Mutations at the interface of a minibinder for a DUF6922 domain-containing protein

The starting design was a helical minibinder of 90 residues that laid its second and third helices against a largely helical surface of the target, a DUF6922 domain-containing protein from the Microgenomates group. All structures and effects on binding described here were computed, reflecting a prediction of the interface rather than any measurement.

Target sequence: MSNHPPKRLQATLWSNQVDNLDLNKDKNYIIHQILSIGSLEDWKWLFKIYPLNVLKTTFIKEPAKIYQPERFSLARILLGLKNHEFTKEYYVVNTPRIIRSKSA

Starting binder sequence: SKKKLKKILKRLKKSLKKLIGGDESEETQNEFEDAAQELFELALEVAGEETEEAEAISAVIDVLWEAARTAESPLEFYKPVLAAVEEADN

Predicted starting complex, target first:
């Protein structure tokens, strides 16, 4: 039953070697990392691996303060939680838009 | 399927035009968000396929993510997304 994320997710799951991650034990880390910085392909994998109810429950009951505001909004919408009341401060980090690496 | 995608794109186009036109009612926002969720669900279903449908969906999703990252106002978000939806609907 224990499986590792695929190697292509290593950049998204940057804090640990993917071969050392366990899909069950590290579920909270994996879900929030992919929702917050993953590509569409990464999200497809995530929704294949975890049932939607597990994704929703983890997102609601075990917040992680790692989201840019826009990614939090997208995750909320795509999980079907648009009418759920959230305390945004449990999820969103404030990163000034004027930092040089982010100006476009 | 192409029929499902066209229905989703029509709903996105309709709701986005309302939002851009100043209708910020909860009903209109919900219409947009429901259609966006359905687009994402279809994207998950067809991801990895090399079809025109998959490419069209990916193009809209890419613009939605970039607009969400860069927009400083609702209009800066809605307008580029509407343009992408109209392009995909052609």
């Amino acid at each position: 039953m224990s499986n590792h994320p695929p190697k292509r997710l290593q950049a998204t799951l940057w804090s640990n070697q993917v071969d050392n991650l366990d899909l069950n034990k590290d579920k909270n880390y994996i879900i929030h990392q992919i929702l917050s910085i993953g590509s569409l392909e990464d999200w497809k994998w995530l929704f294949k691996i975890y049932p939607l109810n597990v994704l929703k429950t983890t997102f609601i009951k075990e917040p992680a303060k790692i989201y840019q505001p826009e990614r939090f909004s997208l995750a909320r919408i795509l999980l079907g939680l648009k009418n759920h009341e959230f305390t945004k401060e449990y999820y969103v980090v404030n990163t000034p838009r004027i930092i040089r690496s982010k100006s476009a | 399927s192409k029929k499902k995608l066209k229905k989703i794109l029509k709903r996105l186009k309709k709701s986005l035009k309302k939002l851009i036109g100043g209708d910020e009612s909860e009903e209109t926002q919900n219409e947009f968000e429901d259609a966006a969720q359905e687009l994402f669900e279809l994207a998950l279903e067809v991801a990895g396929e090399e079809t025109e449908e998959a490419e069209a969906i990916s193009a809209v999703i890419d613009v939605l993510w970039e607009a969400a990252r860069t927009a400083e106002s609702p209009l800066e978000f809605y307008k580029p997304v509407l343009a992408a939806v109209e392009e995909a609907d052609n």

From binder helix 2, Phe40 rested against target Leu40, Trp43, Phe47 and Leu78, and Leu44 also met target Phe47. Earlier in that helix, Glu33 and Asp34 formed salt bridges with target Arg76 and Lys82, respectively. Binder helix 3 supplied Ile61, Leu64 and Trp65, which together covered target Leu40, Trp43 and Leu74. Each round introduced mutations into the best binder so far, the incumbent, and was judged against it.

In round 1, glutamate 26 to aspartate and alanine 68 to valine were together predicted to be harmful. Binder Glu26 had made no consistent contact, while Ala68 had grazed target Glu70. A branched valine may have needed more room than was available, but the variant could not be placed reliably on the target, and the starting design stayed.

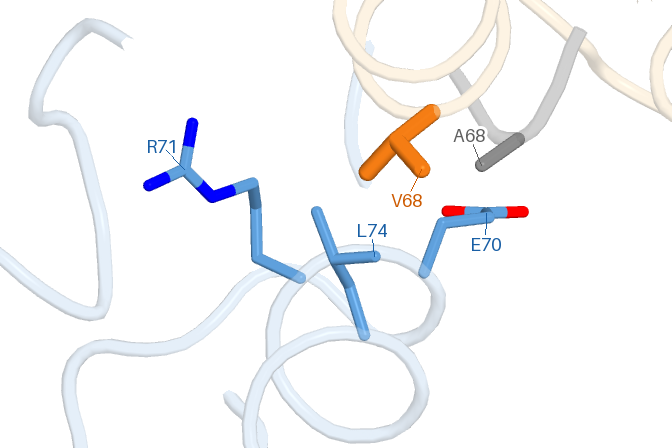
Binder alanine 68 to valine is shown with target Glu70, Arg71 and Leu74, with the old side chain in gray, the new one in orange and target residues in blue. The close-ups each come from a single predicted structure, whose polar contacts are dashed; some don't hold up in repeat predictions, and the text doesn't count them.

Round 2 combined glutamine 37 to tyrosine with leucine 44 to tyrosine and was expected to hurt. Binder Gln37 had skimmed the target from Ile77 to Gly80, and binder Leu44 had leaned on target Phe47. The bulky rings may have crowded this face of helix 2, although no dependable arrangement of the complex emerged to show it.

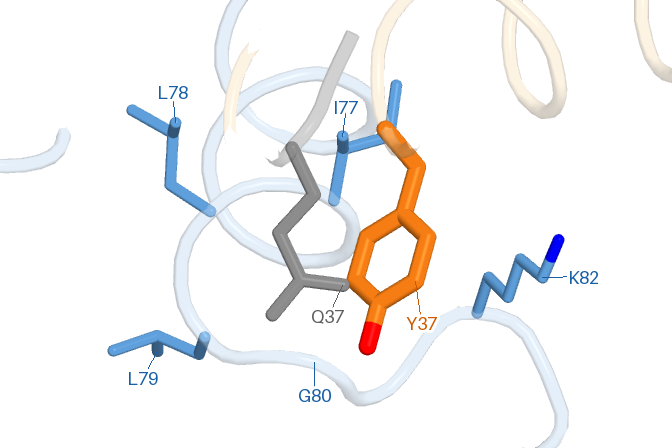
Binder glutamine 37 to tyrosine is shown beside target Ile77, Leu78, Leu79, Gly80 and Lys82.

Leucine 44 to tryptophan and leucine 64 to tryptophan, in round 3, were predicted to diminish binding. The binder leucines had made nonpolar contacts with target Phe47 and Leu74, respectively, whereas the variant's position was uncertain. Tryptophan is also hydrophobic, so size and shape were the likelier problem.

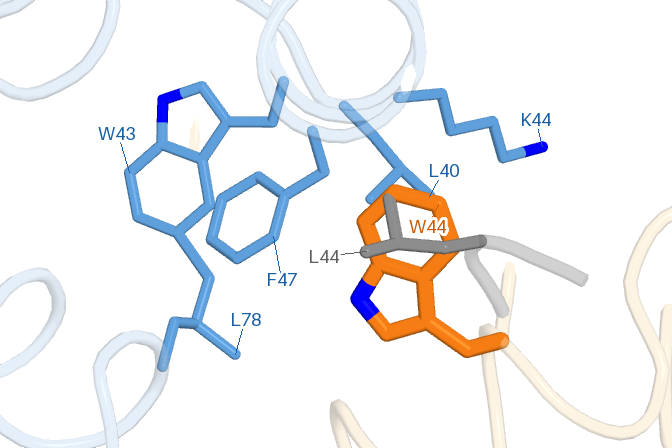
Binder leucine 44 to tryptophan appears with target Leu40, Trp43, Lys44, Phe47 and Leu78.

Round 4 paired leucine 44 to tryptophan with glycine 48 to tyrosine, a combination predicted to be deleterious. Gly48, in a binder loop, had only brushed target Glu41, and the variant had no well-defined placement. Besides the possible cost of the tryptophan, replacing glycine may have restricted the shapes the loop could adopt.

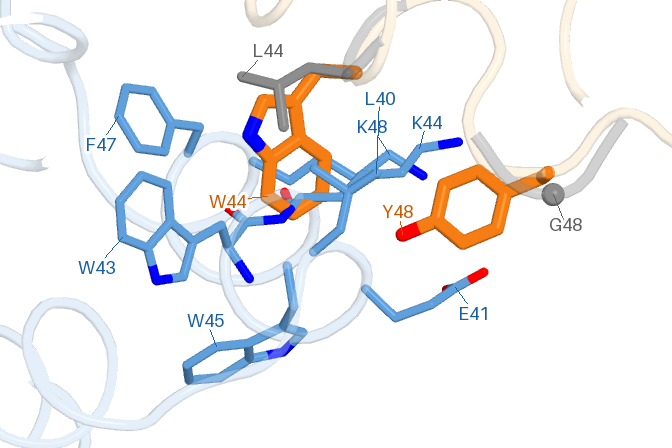
Binder leucine 44 to tryptophan and glycine 48 to tyrosine are overlaid on the incumbent's pose, near target Glu41, Trp43, Lys44 and Phe47.

In round 5, leucine 64 to histidine with alanine 71 to leucine was expected to hurt. Binder Leu64 had lain against target Leu74, while Ala71, in a binder loop, had no lasting partner. The new contacts could not be assigned, but a polar histidine would plausibly be a poor match for the target's leucine.

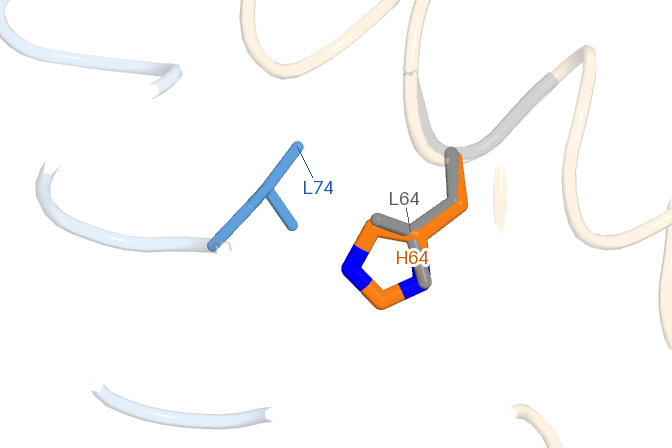
Binder leucine 64 to histidine is superimposed on the incumbent's pose beside target Leu74.

Round 6 introduced glutamate 33 to alanine and leucine 44 to glutamate, which were predicted to diminish binding. Binder Glu33 had paired with target Arg76 and rested on target Ile77. Alanine cannot form that salt bridge, and glutamate at binder position 44 would bring a charge toward target Phe47. Either could have mattered, and the modelled complex was too uncertain to tell.

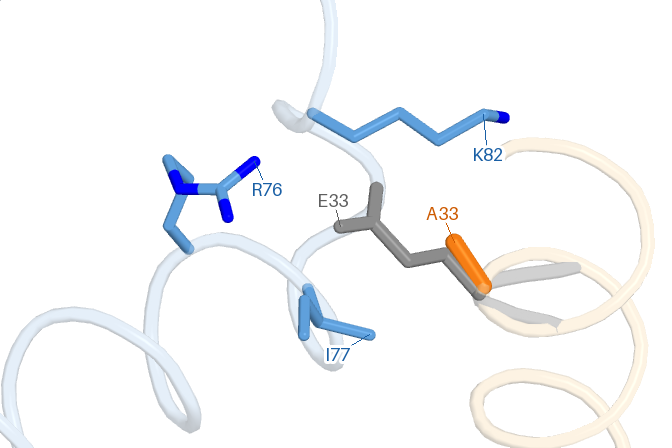
Binder glutamate 33 to alanine is laid onto the incumbent's pose with target Arg76, Ile77 and Lys82.

Glutamine 37 to asparagine and phenylalanine 40 to valine followed in round 7 and were predicted to be harmful. Binder Gln37 had made only glancing contact, but Phe40 had spanned the hydrophobic patch around target Trp43 and Phe47. No trustworthy placement was obtained, though valine was probably too short to cover the surface that the ring had occupied.

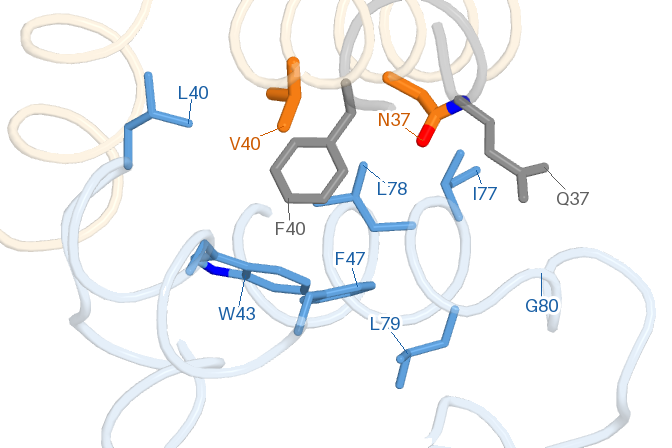
Binder phenylalanine 40 to valine and glutamine 37 to asparagine are shown with target Leu40, Trp43, Phe47 and Ile77 through Gly80.

For round 8, asparagine 30 to histidine and alanine 68 to lysine were predicted to be deleterious. The original binder residues had lightly touched target Lys82 and Glu70, respectively. Lysine might in principle have paired with that glutamate, but the variant found no clear position on the target. Its length may have outweighed any attraction, and the histidine's share remained unknown.

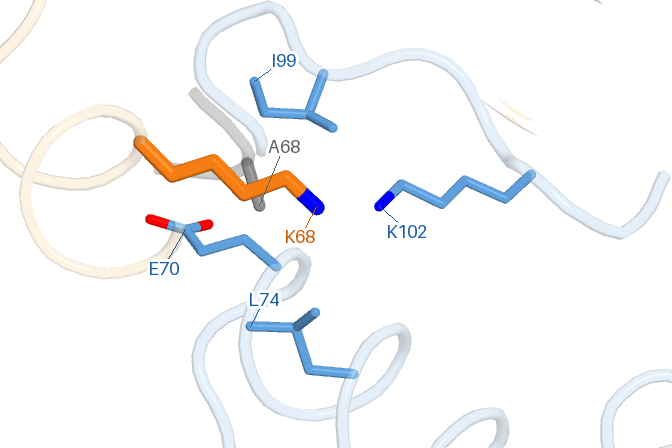
Binder alanine 68 to lysine is drawn with target Glu70, Leu74, Ile99 and Lys102.

Round 9, asparagine 30 to serine plus glutamate 33 to tyrosine, was expected to hurt. Binder Asn30 had been marginal to the interface, and the variant's contacts were unresolved. As in round 6, the binder gave up the carboxylate that had faced target Arg76, consistent with a useful salt bridge there. The starting design remained the incumbent.

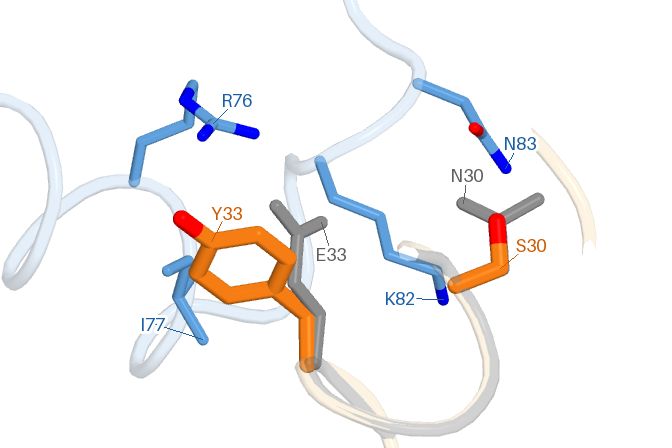
Binder glutamate 33 to tyrosine and asparagine 30 to serine are overlaid on the incumbent's pose, near target Arg76, Ile77, Lys82 and Asn83.

In round 10, serine 58 to aspartate and tryptophan 65 to leucine were predicted to boost binding greatly. On binder helix 3, Ser58 had lacked a regular partner, whereas Asp58 lay against target Leu40 and formed a salt bridge with target Lys44, despite the like charge of target Glu41 nearby. Binder Leu65 kept the tryptophan's contacts with target Leu40, Trp43 and Leu74. The binder also shifted, and its Ala68 came against target Arg71. A smaller hydrophobic side chain and a new charge pair may have let the helix seat better, though their contributions could not be separated. Both mutations were carried forward in the new incumbent.

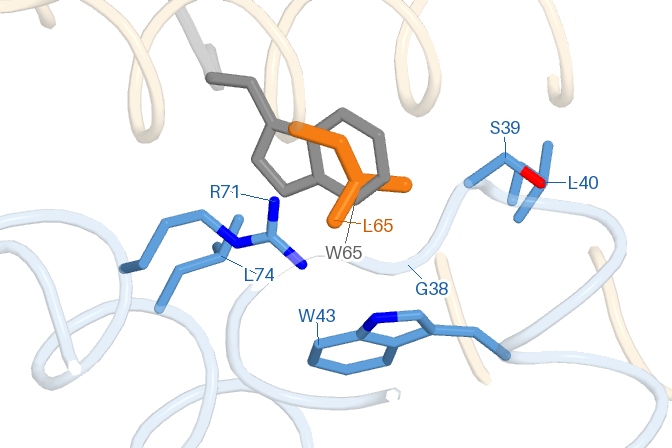
Binder tryptophan 65 to leucine is shown among target Gly38, Ser39, Leu40, Trp43, Arg71 and Leu74.

Round 11 brought leucine 44 to alanine and alanine 47 to threonine, predicted to be strongly deleterious. In the incumbent, binder Leu44 had engaged target Lys44 and Phe47, and the binder's loop residue Ala47 had just reached that lysine. Neither replacement held a contact. Binder Phe40 exchanged target Trp43 and Phe47 for Leu74 and Ile77, binder Gln37 settled against target Ile77, and binder Leu65 lost target Leu74. The leucine at position 44 may therefore have helped keep the wider hydrophobic face aligned.

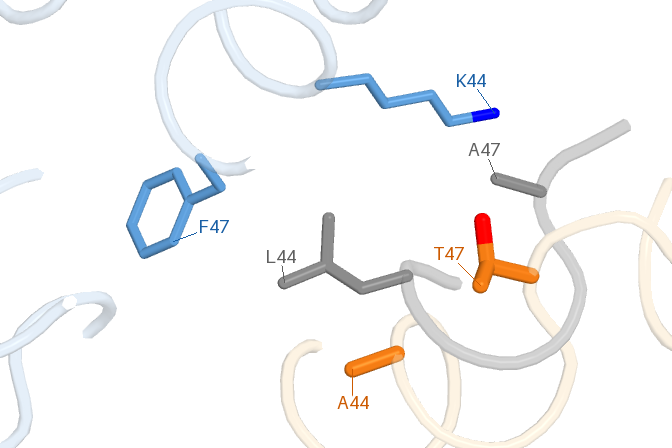
Binder leucine 44 to alanine and alanine 47 to threonine appear beside target Lys44 and Phe47.

Alanine 68 to tyrosine and serine 73 to glutamate, in round 12, were expected to hurt considerably. Binder Ala68 had nestled against target Glu70, Arg71 and Leu74, and the tyrosine kept all but the arginine. In the following binder loop, Glu73 lost the serine's faint contact with target Glu70. Binder Arg69 also came near the like-charged target Arg71, and the salt bridge from binder Glu33 to target Arg76 disappeared, suggesting that the ring may have disturbed how the helices sat.

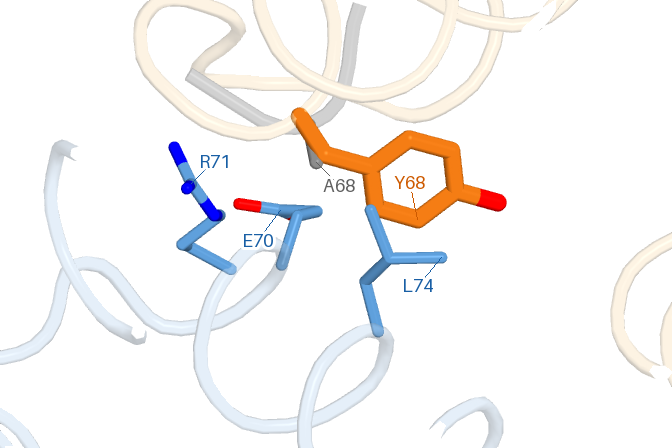
Binder alanine 68 to tyrosine is shown with target Glu70, Arg71 and Leu74.

In round 13, alanine 36 to valine with serine 73 to tryptophan was predicted to be harmful. Val36, on binder helix 2, grazed target Ile77 and Leu78 as alanine had, and now target Leu74 as well. Binder Trp73 brushed target Ile99 instead of Glu70. The added bulk brought no firm packing, and binder Leu65 lost its contact with target Leu74, a possible source of the decline.

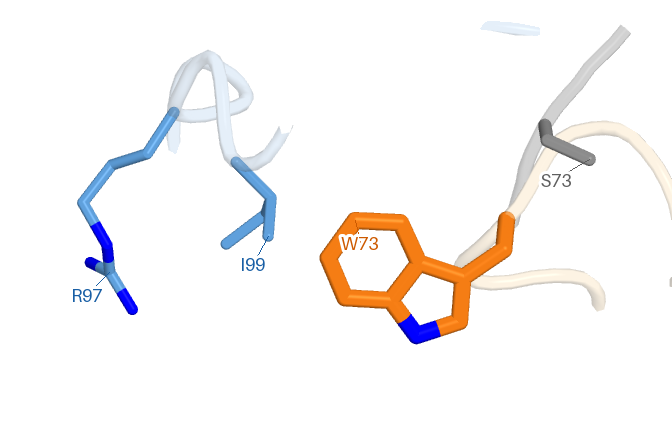
Binder serine 73 to tryptophan is drawn with target Arg97 and Ile99.

Round 14 joined leucine 44 to glycine with leucine 65 to valine and was predicted to diminish binding sharply. Between them, these binder leucines had covered target Leu40, Trp43, Lys44, Phe47 and Leu74, and without them no convincing complex was modelled. Both replacements have less reach and favor helices less than leucine does, so packing and helix stability may each have suffered.

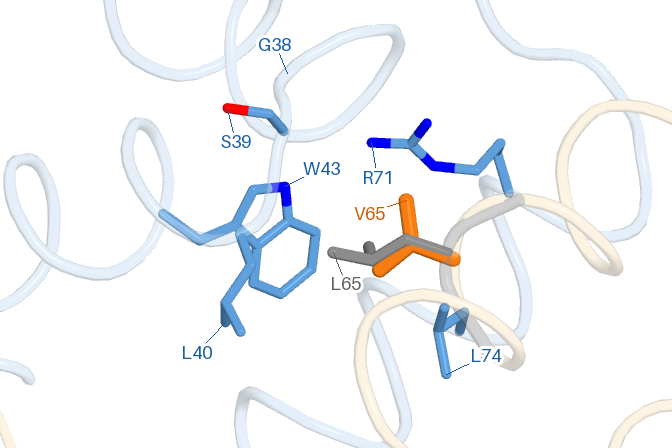
Binder leucine 65 to valine is superimposed on the incumbent's pose, near target Leu40, Trp43, Arg71 and Leu74.

Leucine 44 to alanine returned in round 15 alongside phenylalanine 77 to alanine, and the pair was predicted to be very harmful. Binder Ala44 again failed to hold target Lys44 and Phe47, while Ala77, on binder helix 4, lost a slight contact with target Glu70. The resemblance to round 11 pointed toward the missing leucine, although that mutation was never made alone.

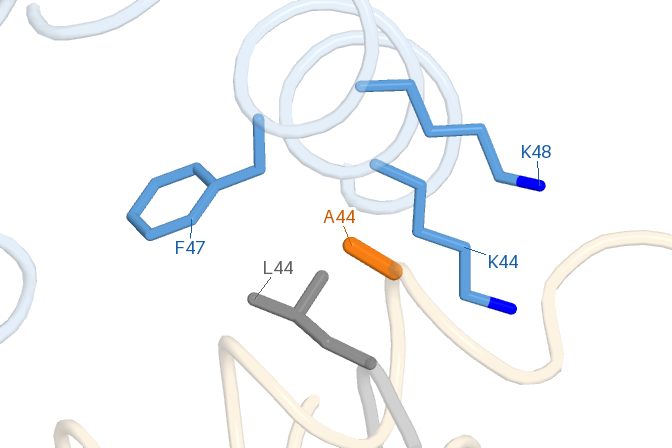
Binder leucine 44 to alanine appears with target Lys44, Phe47 and Lys48.

In round 16, glutamine 37 to asparagine and serine 73 to aspartate were predicted to be neutral. Binder Asn37 hydrogen-bonded to the backbone of target Ile77 and Leu78, which glutamine had only skimmed, and binder Asp73 stayed at the fringe, by target Glu70 and Ile98. The new bonding brought no evident gain, and the incumbent stood. Tolerance of asparagine here hinted that losing binder Phe40 had been the trouble in round 7, albeit in a different background.

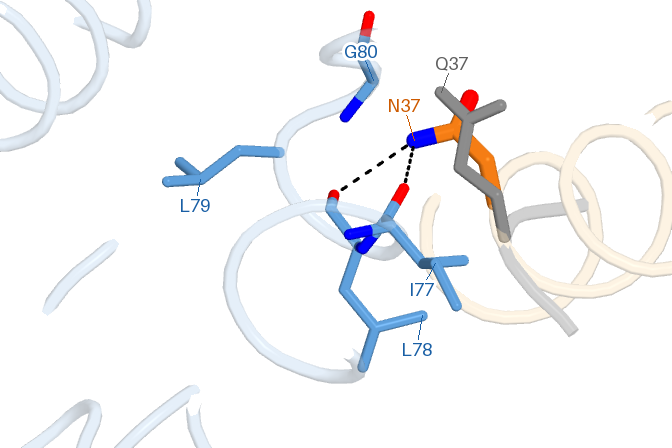
Binder glutamine 37 to asparagine is shown beside target Ile77, Leu78, Leu79 and Gly80.

Round 17 combined aspartate 62 to lysine with leucine 64 to methionine and was predicted to be beneficial. Both positions on binder helix 3 kept their partners, Lys62 lying against target Leu40 and Met64 against target Leu74. The new contacts arose at binder Leu65, which now pressed against target Arg71 and made a backbone hydrogen bond with it. Lysine's long aliphatic stem may have suited a neighboring leucine better than aspartate did, and flexible methionine may have let the helix settle, but neither was tested alone. This variant became the incumbent.

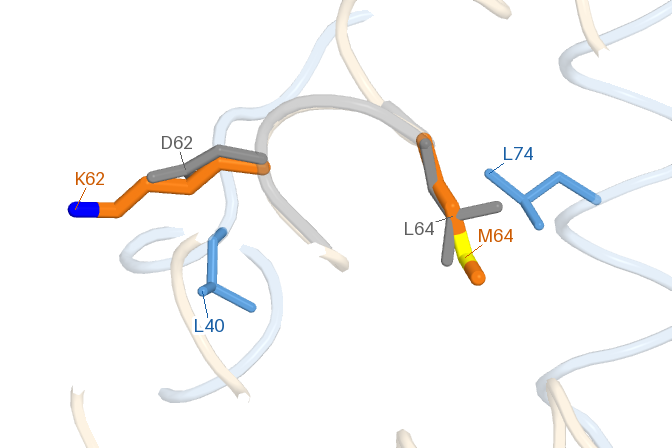
Binder leucine 64 to methionine and aspartate 62 to lysine are shown with target Leu40 and Leu74.

The best design overall was that of round 17, which carried Asp58, Lys62, Met64 and Leu65, all on binder helix 3. Its interface was modelled with confidence, and it was predicted to bind far better than the starting design.

Final binder sequence: SKKKLKKILKRLKKSLKKLIGGDESEETQNEFEDAAQELFELALEVAGEETEEAEAIDAVIKVMLEAARTAESPLEFYKPVLAAVEEADN

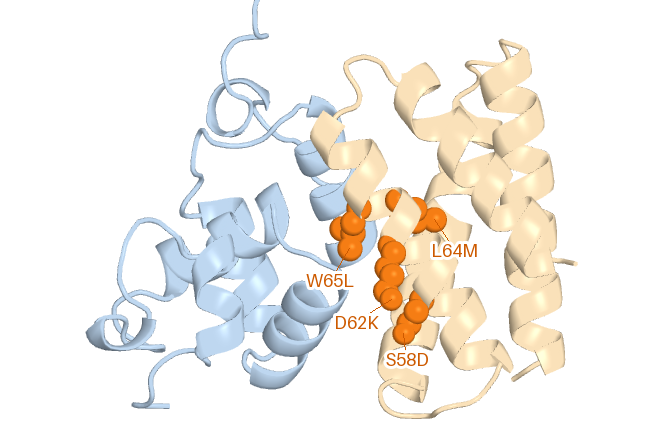
The whole final complex is shown with the target in pale blue, the binder in pale orange and the side chains that differ from the start as orange spheres.

The predictions favored a binder that covered target Leu40, Trp43, Phe47, Leu74 and Leu78 with closely fitted hydrophobic side chains: an aromatic Phe40 and medium-sized Leu44, Ile61, Met64 and Leu65. A small alanine at binder position 68 suited the close approach to target Glu70 and Arg71, where the two backbones were hydrogen-bonded in the final model. Around this core, the favored design set acidic Glu33, Asp34 and Asp58 opposite target Arg76, Lys82 and Lys44, respectively, and laid its long Lys62 against target Leu40.

Because mutations came in pairs, the cautions about individual positions remained inferences. The predictions most consistently disfavored variants that replaced binder Leu44, whether with a smaller, aromatic or charged residue. They also argued against shortening binder Phe40 or Leu65, removing the acid at position 33, placing tryptophan or histidine at position 64, or enlarging Ala68.